A site that mixes greasy helical side chains with charged groups and exposed backbone poses a chemical problem: a binder must cover the nonpolar surface while leaving polar atoms a partner or access to water. Here the site belongs to an anti-sigma factor antagonist from Streptomyces, and the binder is a nanobody. All structures and binding effects below are computed, and none is measured.

Target sequence: MRARCWRKDCIGVPRQGTGAGWVRTRCARIRDPQSASPVEEVVTDTHEAARPGLSIDHQAVDGIRIVVLRGEIDHANRDSLHEALLIPEGEAEPRTVADFRGVTFMDSSGINVLITAHRAAQDAGGWLRLAGVQEPVQRVLALVGIDTLIPCHSTLEEALTS

Starting binder: QVQLQESGGGLVQPGSSLRLSCAASGFTSDDYISAWVRQAPGKGPEWVSSIIDIDGNAWYATSVKGRFSISRDNPSKTLYLQMNSLRPEDSAVYYCARLDAGPGRTNGYYRGQGTQVTVSS

Numbering runs sequentially along each chain rather than by an antibody scheme. Every edit is in the binder, and each design is compared with the baseline, the best design so far.

## Design 1: I33L

What would you expect I33L to do to the strength of binding? Probably nothing, the prediction says, so the starting binder remains the baseline. In CDR1, Ile33 rests against target Ser108, Ile111 and Val144. Leucine keeps the two nonpolar partners, which may be why the swap is tolerated.

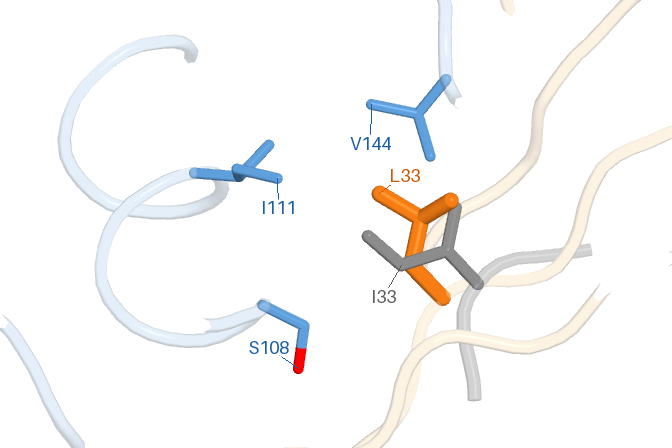
I33L is shown with the old side chain in gray, the new one in orange, and target Ser108, Ile111 and Val144 in blue. Here and below, any dashes link polar atoms that lie close in one sampled model; the discussion ignores those that don't recur across predictions.

## Design 2: I33L, L99D, G102P

Are I33L, L99D and G102P a help, a hindrance, or neither? A predicted hindrance, and they are dropped. In CDR3, Leu99 covers target Val140 and Val144, whereas Asp99 meets target Ser108 and hydrogen-bonds to Asn112 in a different pose. Binder Leu33 keeps only target Val144, and binder Pro102 has no lasting contact. Placing a charge against two valines is a plausible cause, though L99D is not tested alone.

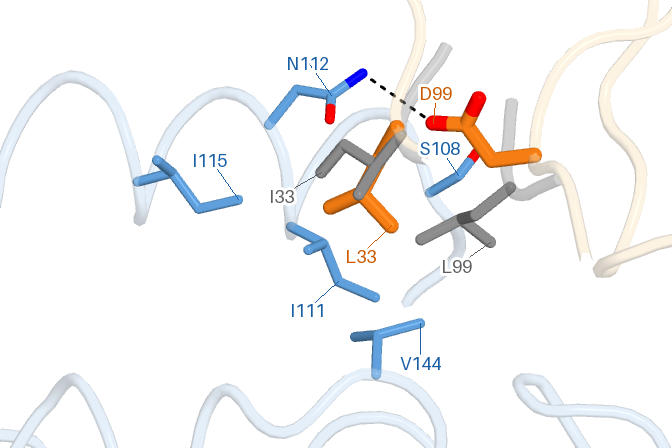
I33L and L99D appear with target Ser108, Asn112 and Val144, the old binder overlaid on the new pose.

## Design 3: I33L, N107D, Y109H

Is binding lost with I33L, N107D and Y109H? No, predicted binding is preserved, and the baseline stands. Binder Leu33 keeps all of isoleucine's partners, His109 replaces tyrosine against target Leu143, and binder position 107 stays marginal. As the pose shifts, binder Asp31 gains a salt bridge to target Arg78, with no net benefit.

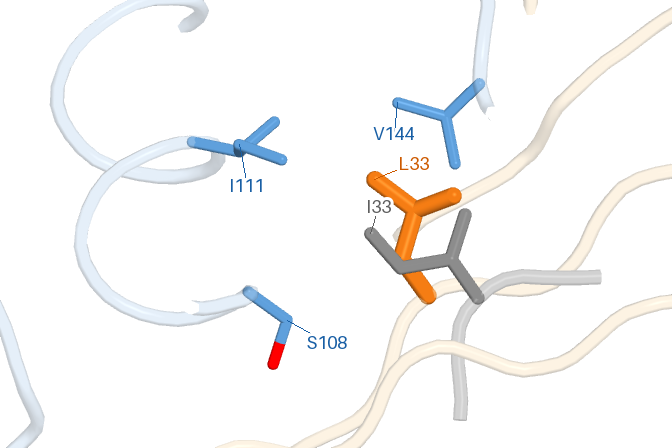
I33L is shown beside target Ser108, Ile111 and Val144.

## Design 4: A58Y, W59F, Y109L

What would you expect from A58Y, W59F and Y109L? Weaker binding is predicted, so none is kept. In CDR2, Trp59 lies among target Ile111, Ile115, Val144, Ile146 and Leu149 and hydrogen-bonds to the Val144 backbone. Phenylalanine, smaller and lacking the ring NH, meets target Ile115, Arg119 and Leu149 in a different pose. Binder position 58 loses its backbone hydrogen bond to target Arg119, while binder Leu109 still covers target Leu143. The edits' effects cannot be separated here.

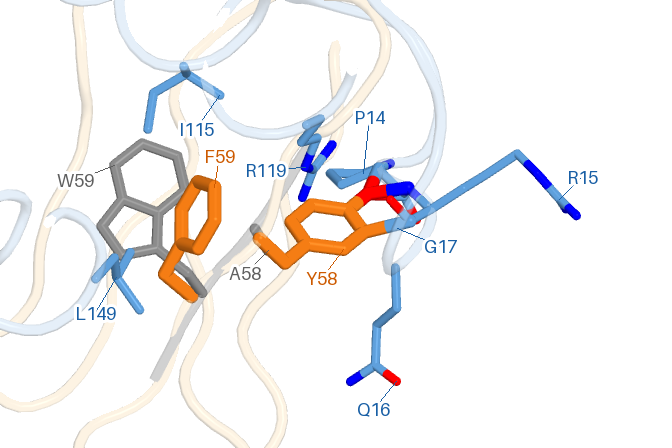
W59F and A58Y appear with target Ile115, Arg119 and Leu149, the old binder overlaid on the new pose.

## Design 5: D31T, P103S, Y109V

What is your verdict on D31T, P103S and Y109V? Neither help nor hindrance is predicted, and the baseline stays. Binder Thr31 only grazes the target, and position 103 has no stable contact before or after. Binder Val109 retains target Leu143 and adds Trp6, suggesting that this position needs no aromatic ring.

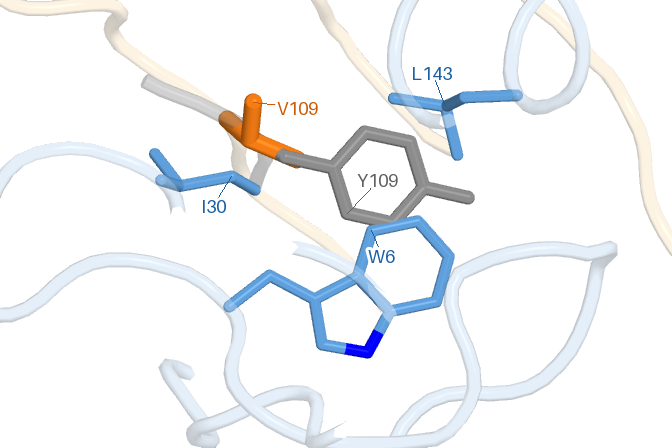
Y109V is shown with target Trp6, Ile30 and Leu143.

## Design 6: G102R, R105G, Y109E

Is binding lost with G102R, R105G and Y109E? No, it is predicted to hold level, leaving the baseline unchanged. Removing binder Arg105 costs a salt bridge to target Glu72, and the new Arg102 only brushes target Phe105 and Asp107. Binder Glu109 lies against target Trp22 and Leu143. These CDR3 positions seem to accept very different chemistry.

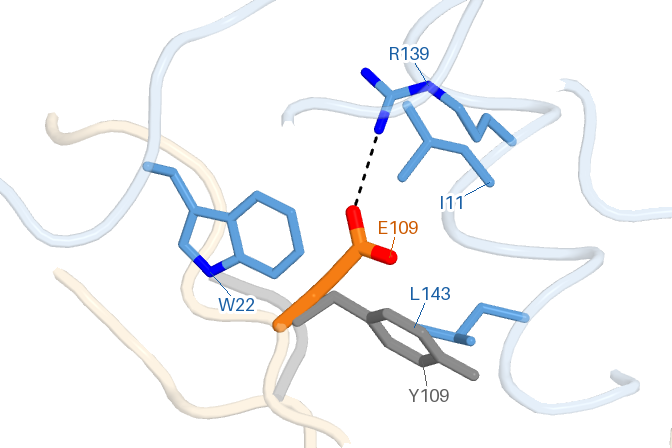
Y109E is shown with target Trp22, Arg139 and Leu143.

## Design 7: W59L, L99F, A101T

How would you expect W59L, L99F and A101T to affect binding? They are predicted to weaken it and are set aside. Binder Leu59 keeps only target Leu149 from tryptophan's broad footprint. Binder Phe99 meets target Asp107 and Val140 but leaves Val144, while binder Thr101 still hydrogen-bonds to target Ser108. Reduced coverage around target Val144 is a likely cause, though no single edit can be blamed.

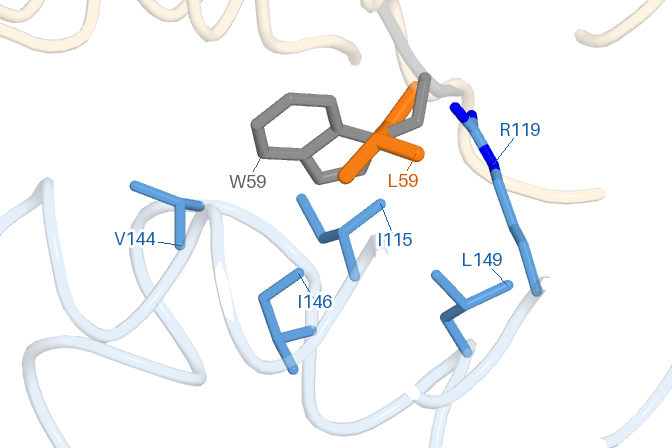
W59L is shown with target Ile115, Val144, Ile146 and Leu149.

## Design 8: S50D

Is S50D a help, a hindrance, or neither? A large predicted hindrance, so serine stays. In CDR2, Ser50 hydrogen-bonds to the backbone of target Val144. Aspartate instead pairs with target Arg119, and the binder sits differently. A larger, charged group probably cannot occupy serine's place, and the new salt bridge does not compensate.

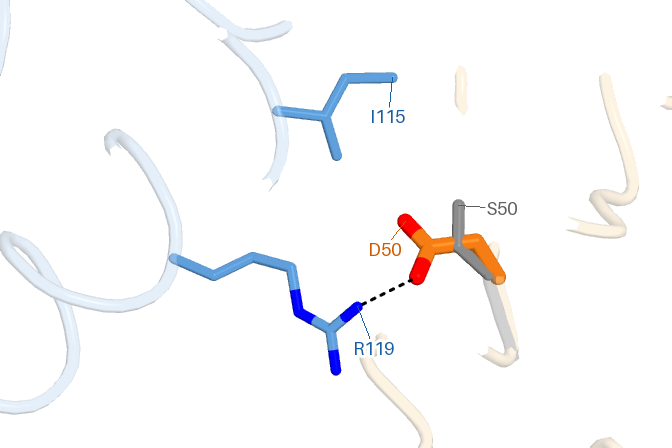
S50D is shown with target Ile115 and Arg119.

## Design 9: W59N

Is binding lost with W59N? Yes, predicted binding declines, and the edit is dropped. Binder Asn59 touches only target Leu149, giving up tryptophan's other nonpolar contacts and its backbone hydrogen bond. Binder Asn57 also loses its bond to target Arg119. This edit isolates position 59 and, in line with the phenylalanine and leucine designs, suggests that the large indole ring matters.

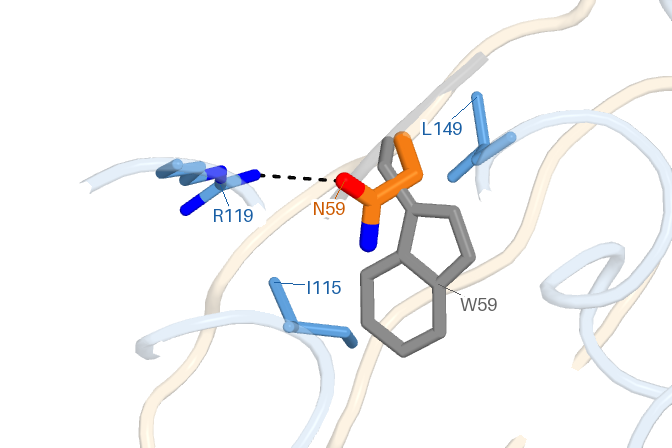
W59N is shown with target Ile115, Arg119 and Leu149.

## Design 10: I33A, I52Q, D55Y

What, if anything, should I33A, I52Q and D55Y do to binding? Little change is predicted, so the baseline holds. Binder Ala33 scarcely reaches target Val144, and binder positions 52 and 55 both lose target Asn112. In exchange, binder Gln52 meets target Ile115 and hydrogen-bonds to Thr116, while binder Tyr32 settles against target Ser108. Gains and losses may cancel.

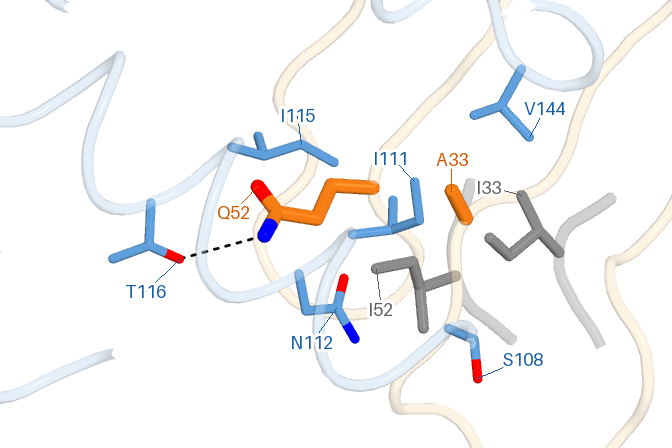
I33A and I52Q are shown with target Asn112, Ile115, Thr116 and Val144.

## Design 11: G108R

What is your verdict on G108R: help, hindrance, or neither? A large help to predicted binding, and this design becomes the baseline. Neither glycine nor arginine at this CDR3 position holds a lasting target contact, so direct contacts do not explain the gain. The pose shifts: binder Asp31 gains a salt bridge to target Arg78 and a hydrogen bond to Ser109, binder Trp59 reaches target Gly145, and binder Asn57 loses its bond to target Arg119. Replacing a flexible glycine may favor a more suitable loop shape.

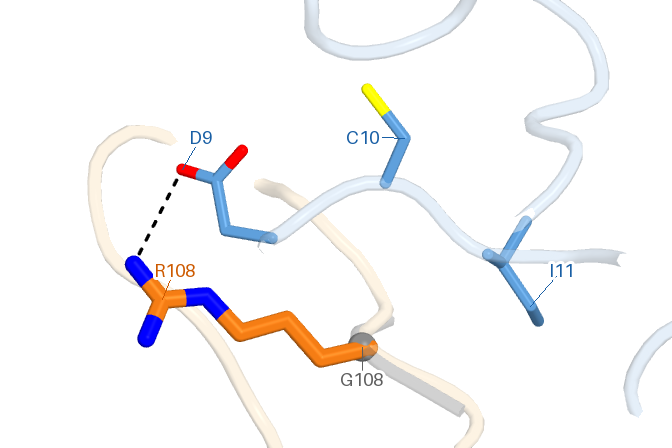
G108R is shown with target Asp9, Cys10 and Ile11.

## Design 12: S50M

Is binding lost with S50M? Yes, predicted binding falls sharply, and the G108R baseline stands. Methionine trades serine's backbone hydrogen bond for contact with target Ile115, Val144 and Ile146. Elsewhere, binder Asp31 loses its bonds to target Arg78 and Asn112, and binder Trp47 leaves target Thr148. Even among greasy neighbors, extra bulk here seems to push the binder out of position.

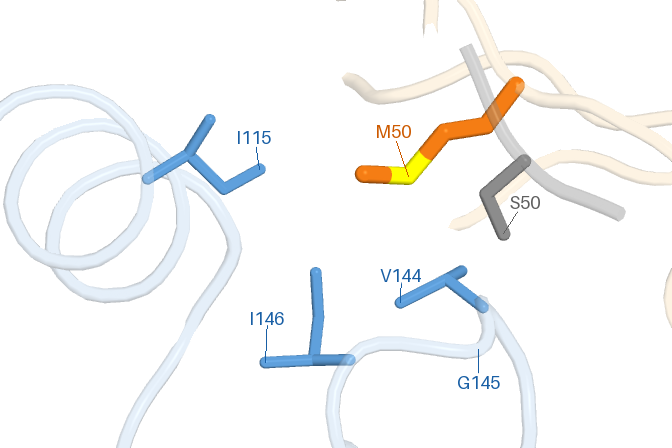
S50M is shown with target Ile115, Val144, Gly145 and Ile146.

## Design 13: S50F, A101Y, Y109A

What would you expect S50F, A101Y and Y109A to do? They are predicted to weaken binding greatly and are discarded. In a different pose, binder Phe50 meets target Ile111, Ile115 and Ile146 without serine's hydrogen bond. Binder Tyr101 stays with target Asp107 and Ser108, and binder Ala109 with target Leu143. Given S50D and S50M, bulk at position 50 is the leading suspect.

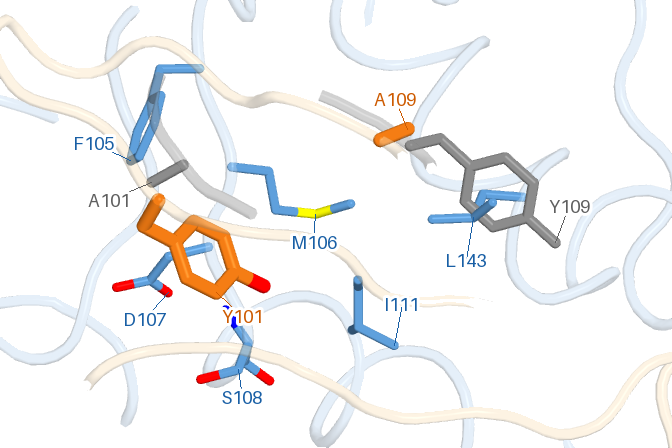
A101Y and Y109A are shown with target Asp107, Ser108 and Leu143.

## Design 14: D31W

Does D31W help, hinder, or do neither? Neither, by prediction, so aspartate stays. Binder Asp31 forms a salt bridge with target Arg78 and hydrogen bonds with Ser109 and Asn112. Tryptophan lies against those same residues, hydrogen-bonds to target His75 and keeps a backbone bond to target Ser108. Broad surface contact apparently substitutes for the polar links.

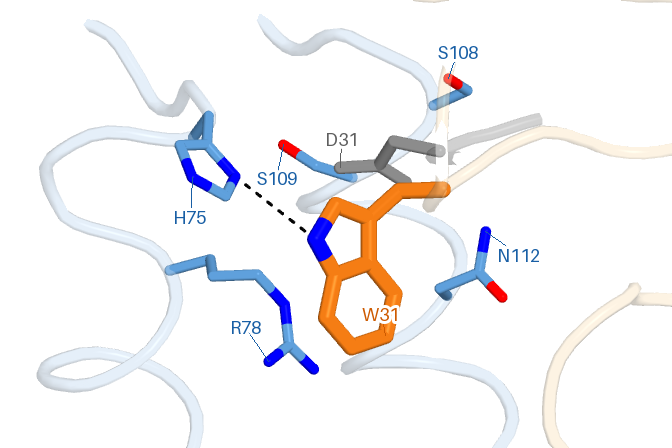
D31W is shown with target His75, Arg78, Ser109 and Asn112.

## Design 15: A101D, R105G, R108F

Is binding lost with A101D, R105G and R108F? No, computed binding is about the same, and the baseline remains. Binder Asp101 sits near the like charge of target Asp107 but hydrogen-bonds to target Ser108. Binder Gly105 forfeits salt bridges to target Glu72 and Asp74, while binder Phe108 finds target Ala3 and Arg29. CDR2 gains contacts with target Asn112 as binder Asp31 loses polar bonds. The result suggests that the benefit of G108R need not depend on positive charge.

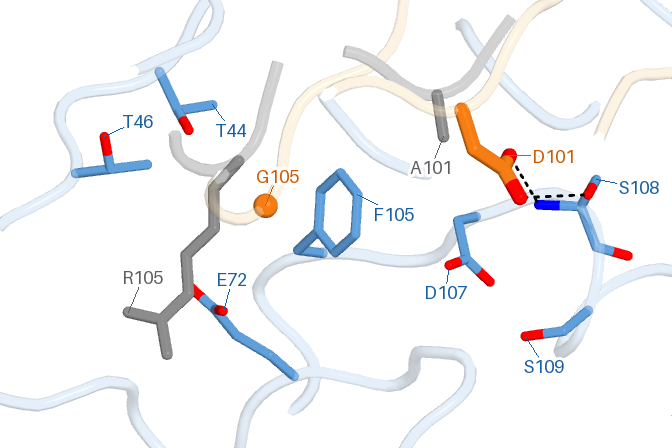
R105G and A101D are shown with target Glu72, Phe105, Asp107 and Ser108.

## Design 16: S50G, I52R, L99I

What should S50G, I52R and L99I do to the strength of binding? Probably nothing, according to the prediction, and they are not carried forward. Binder Gly50 loses the hydrogen bond to target Val144, while binder Ile99 still covers that valine. Binder Arg52 keeps target Ile115 and adds hydrogen bonds to target Thr116 and the Asn112 backbone. Small size may therefore matter more than the hydroxyl at position 50, although the new bonds could mask a loss.

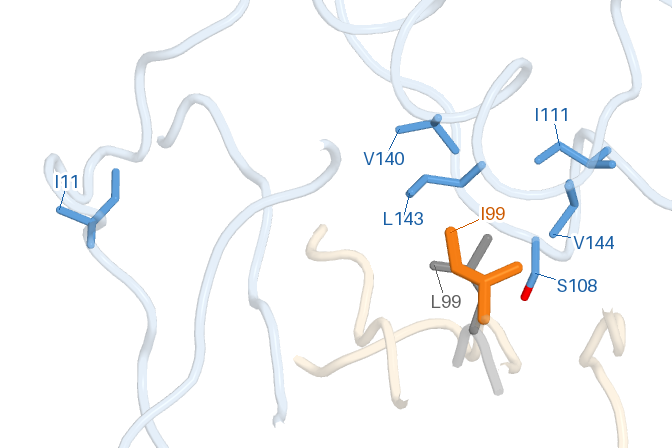
L99I is shown with target Ile111, Val140, Leu143 and Val144.

## Design 17: A101H

What is your verdict on A101H? Neither a predicted help nor a hindrance, so alanine stays. Histidine keeps the contact with target Asp107 and the backbone hydrogen bond to target Ser108, and adds target His75. A bond made by the main chain plausibly leaves the side chain free to vary.

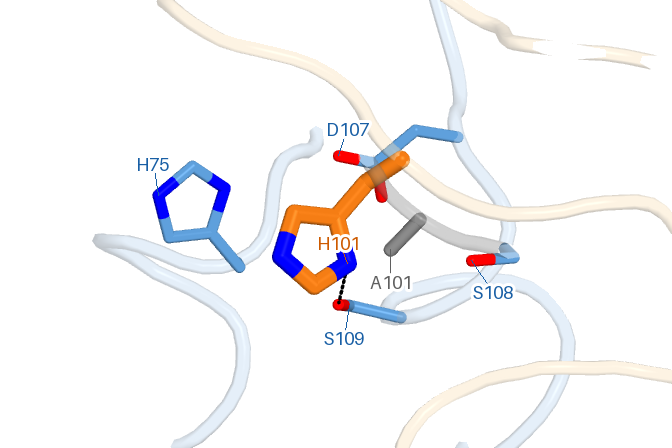
A101H is shown with target His75, Asp107, Ser108 and Ser109.

## Design 18: Y32D, N57Y, D100V

Is binding lost with Y32D, N57Y and D100V? No, predicted binding improves, and all three enter the baseline. Binder Asn57 only skims target Ile115 and Arg119, whereas tyrosine rests against both and reaches target Leu149. Binder positions 32 and 100 remain peripheral. Target Arg119 gains a salt bridge from binder Asp55 and loses its bond to the backbone of binder Ala58. The ring's wider coverage is a reasonable explanation, but no design isolates it.

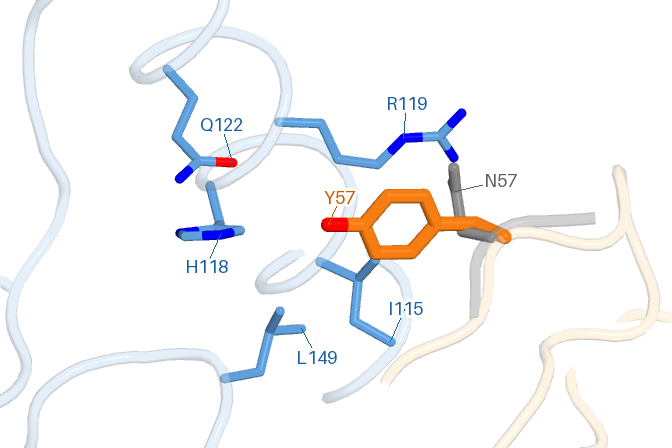
N57Y is shown with target Ile115, Arg119 and Leu149.

## The resulting binder

The best design overall carries Y32D, N57Y, D100V and G108R. It is predicted to bind far better than the start, and its interface is modelled with confidence.

Final sequence: QVQLQESGGGLVQPGSSLRLSCAASGFTSDDDISAWVRQAPGKGPEWVSSIIDIDGYAWYATSVKGRFSISRDNPSKTLYLQMNSLRPEDSAVYYCARLVAGPGRTNRYYRGQGTQVTVSS

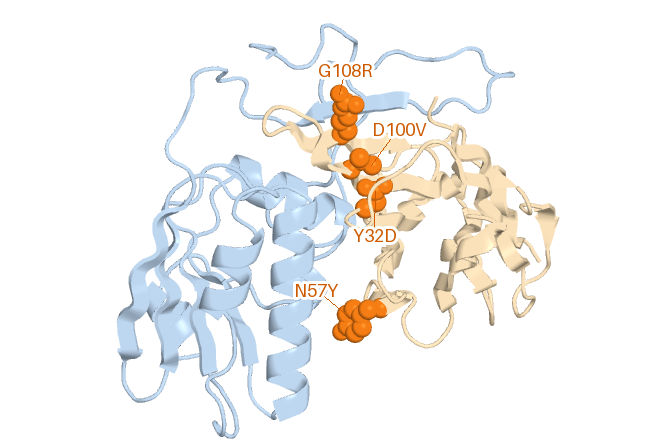
The whole final complex shows the target in pale blue, the binder in pale orange, and side chains that differ from the start as orange spheres.

## What this target wants

The predictions favor a binder that covers the nonpolar patch around target Ile115, Val144 and Leu149 while hydrogen-bonding to the Val144 backbone. Binder Trp59 does both, as does framework Trp47, which is never varied. Binder position 50 does best small: serine, or glycine in one combination. Aliphatic side chains suit binder positions 33 and 99, and Tyr57, alongside its companion edits, extends the covered surface.

At binder position 108, arginine is strongly favored over glycine. In the final model it pairs with target Glu40, yet phenylalanine is tolerated in combination, so loop shape may matter more than charge. Binder positions 31, 101, 105 and 109 make contacts but accept varied chemistry.

The predictions disfavor aspartate or bulk at position 50, smaller replacements for Trp59 and, less certainly, a charge at position 99. An added salt bridge or greasy contact is no guarantee of better predicted binding when it displaces the rest of the interface.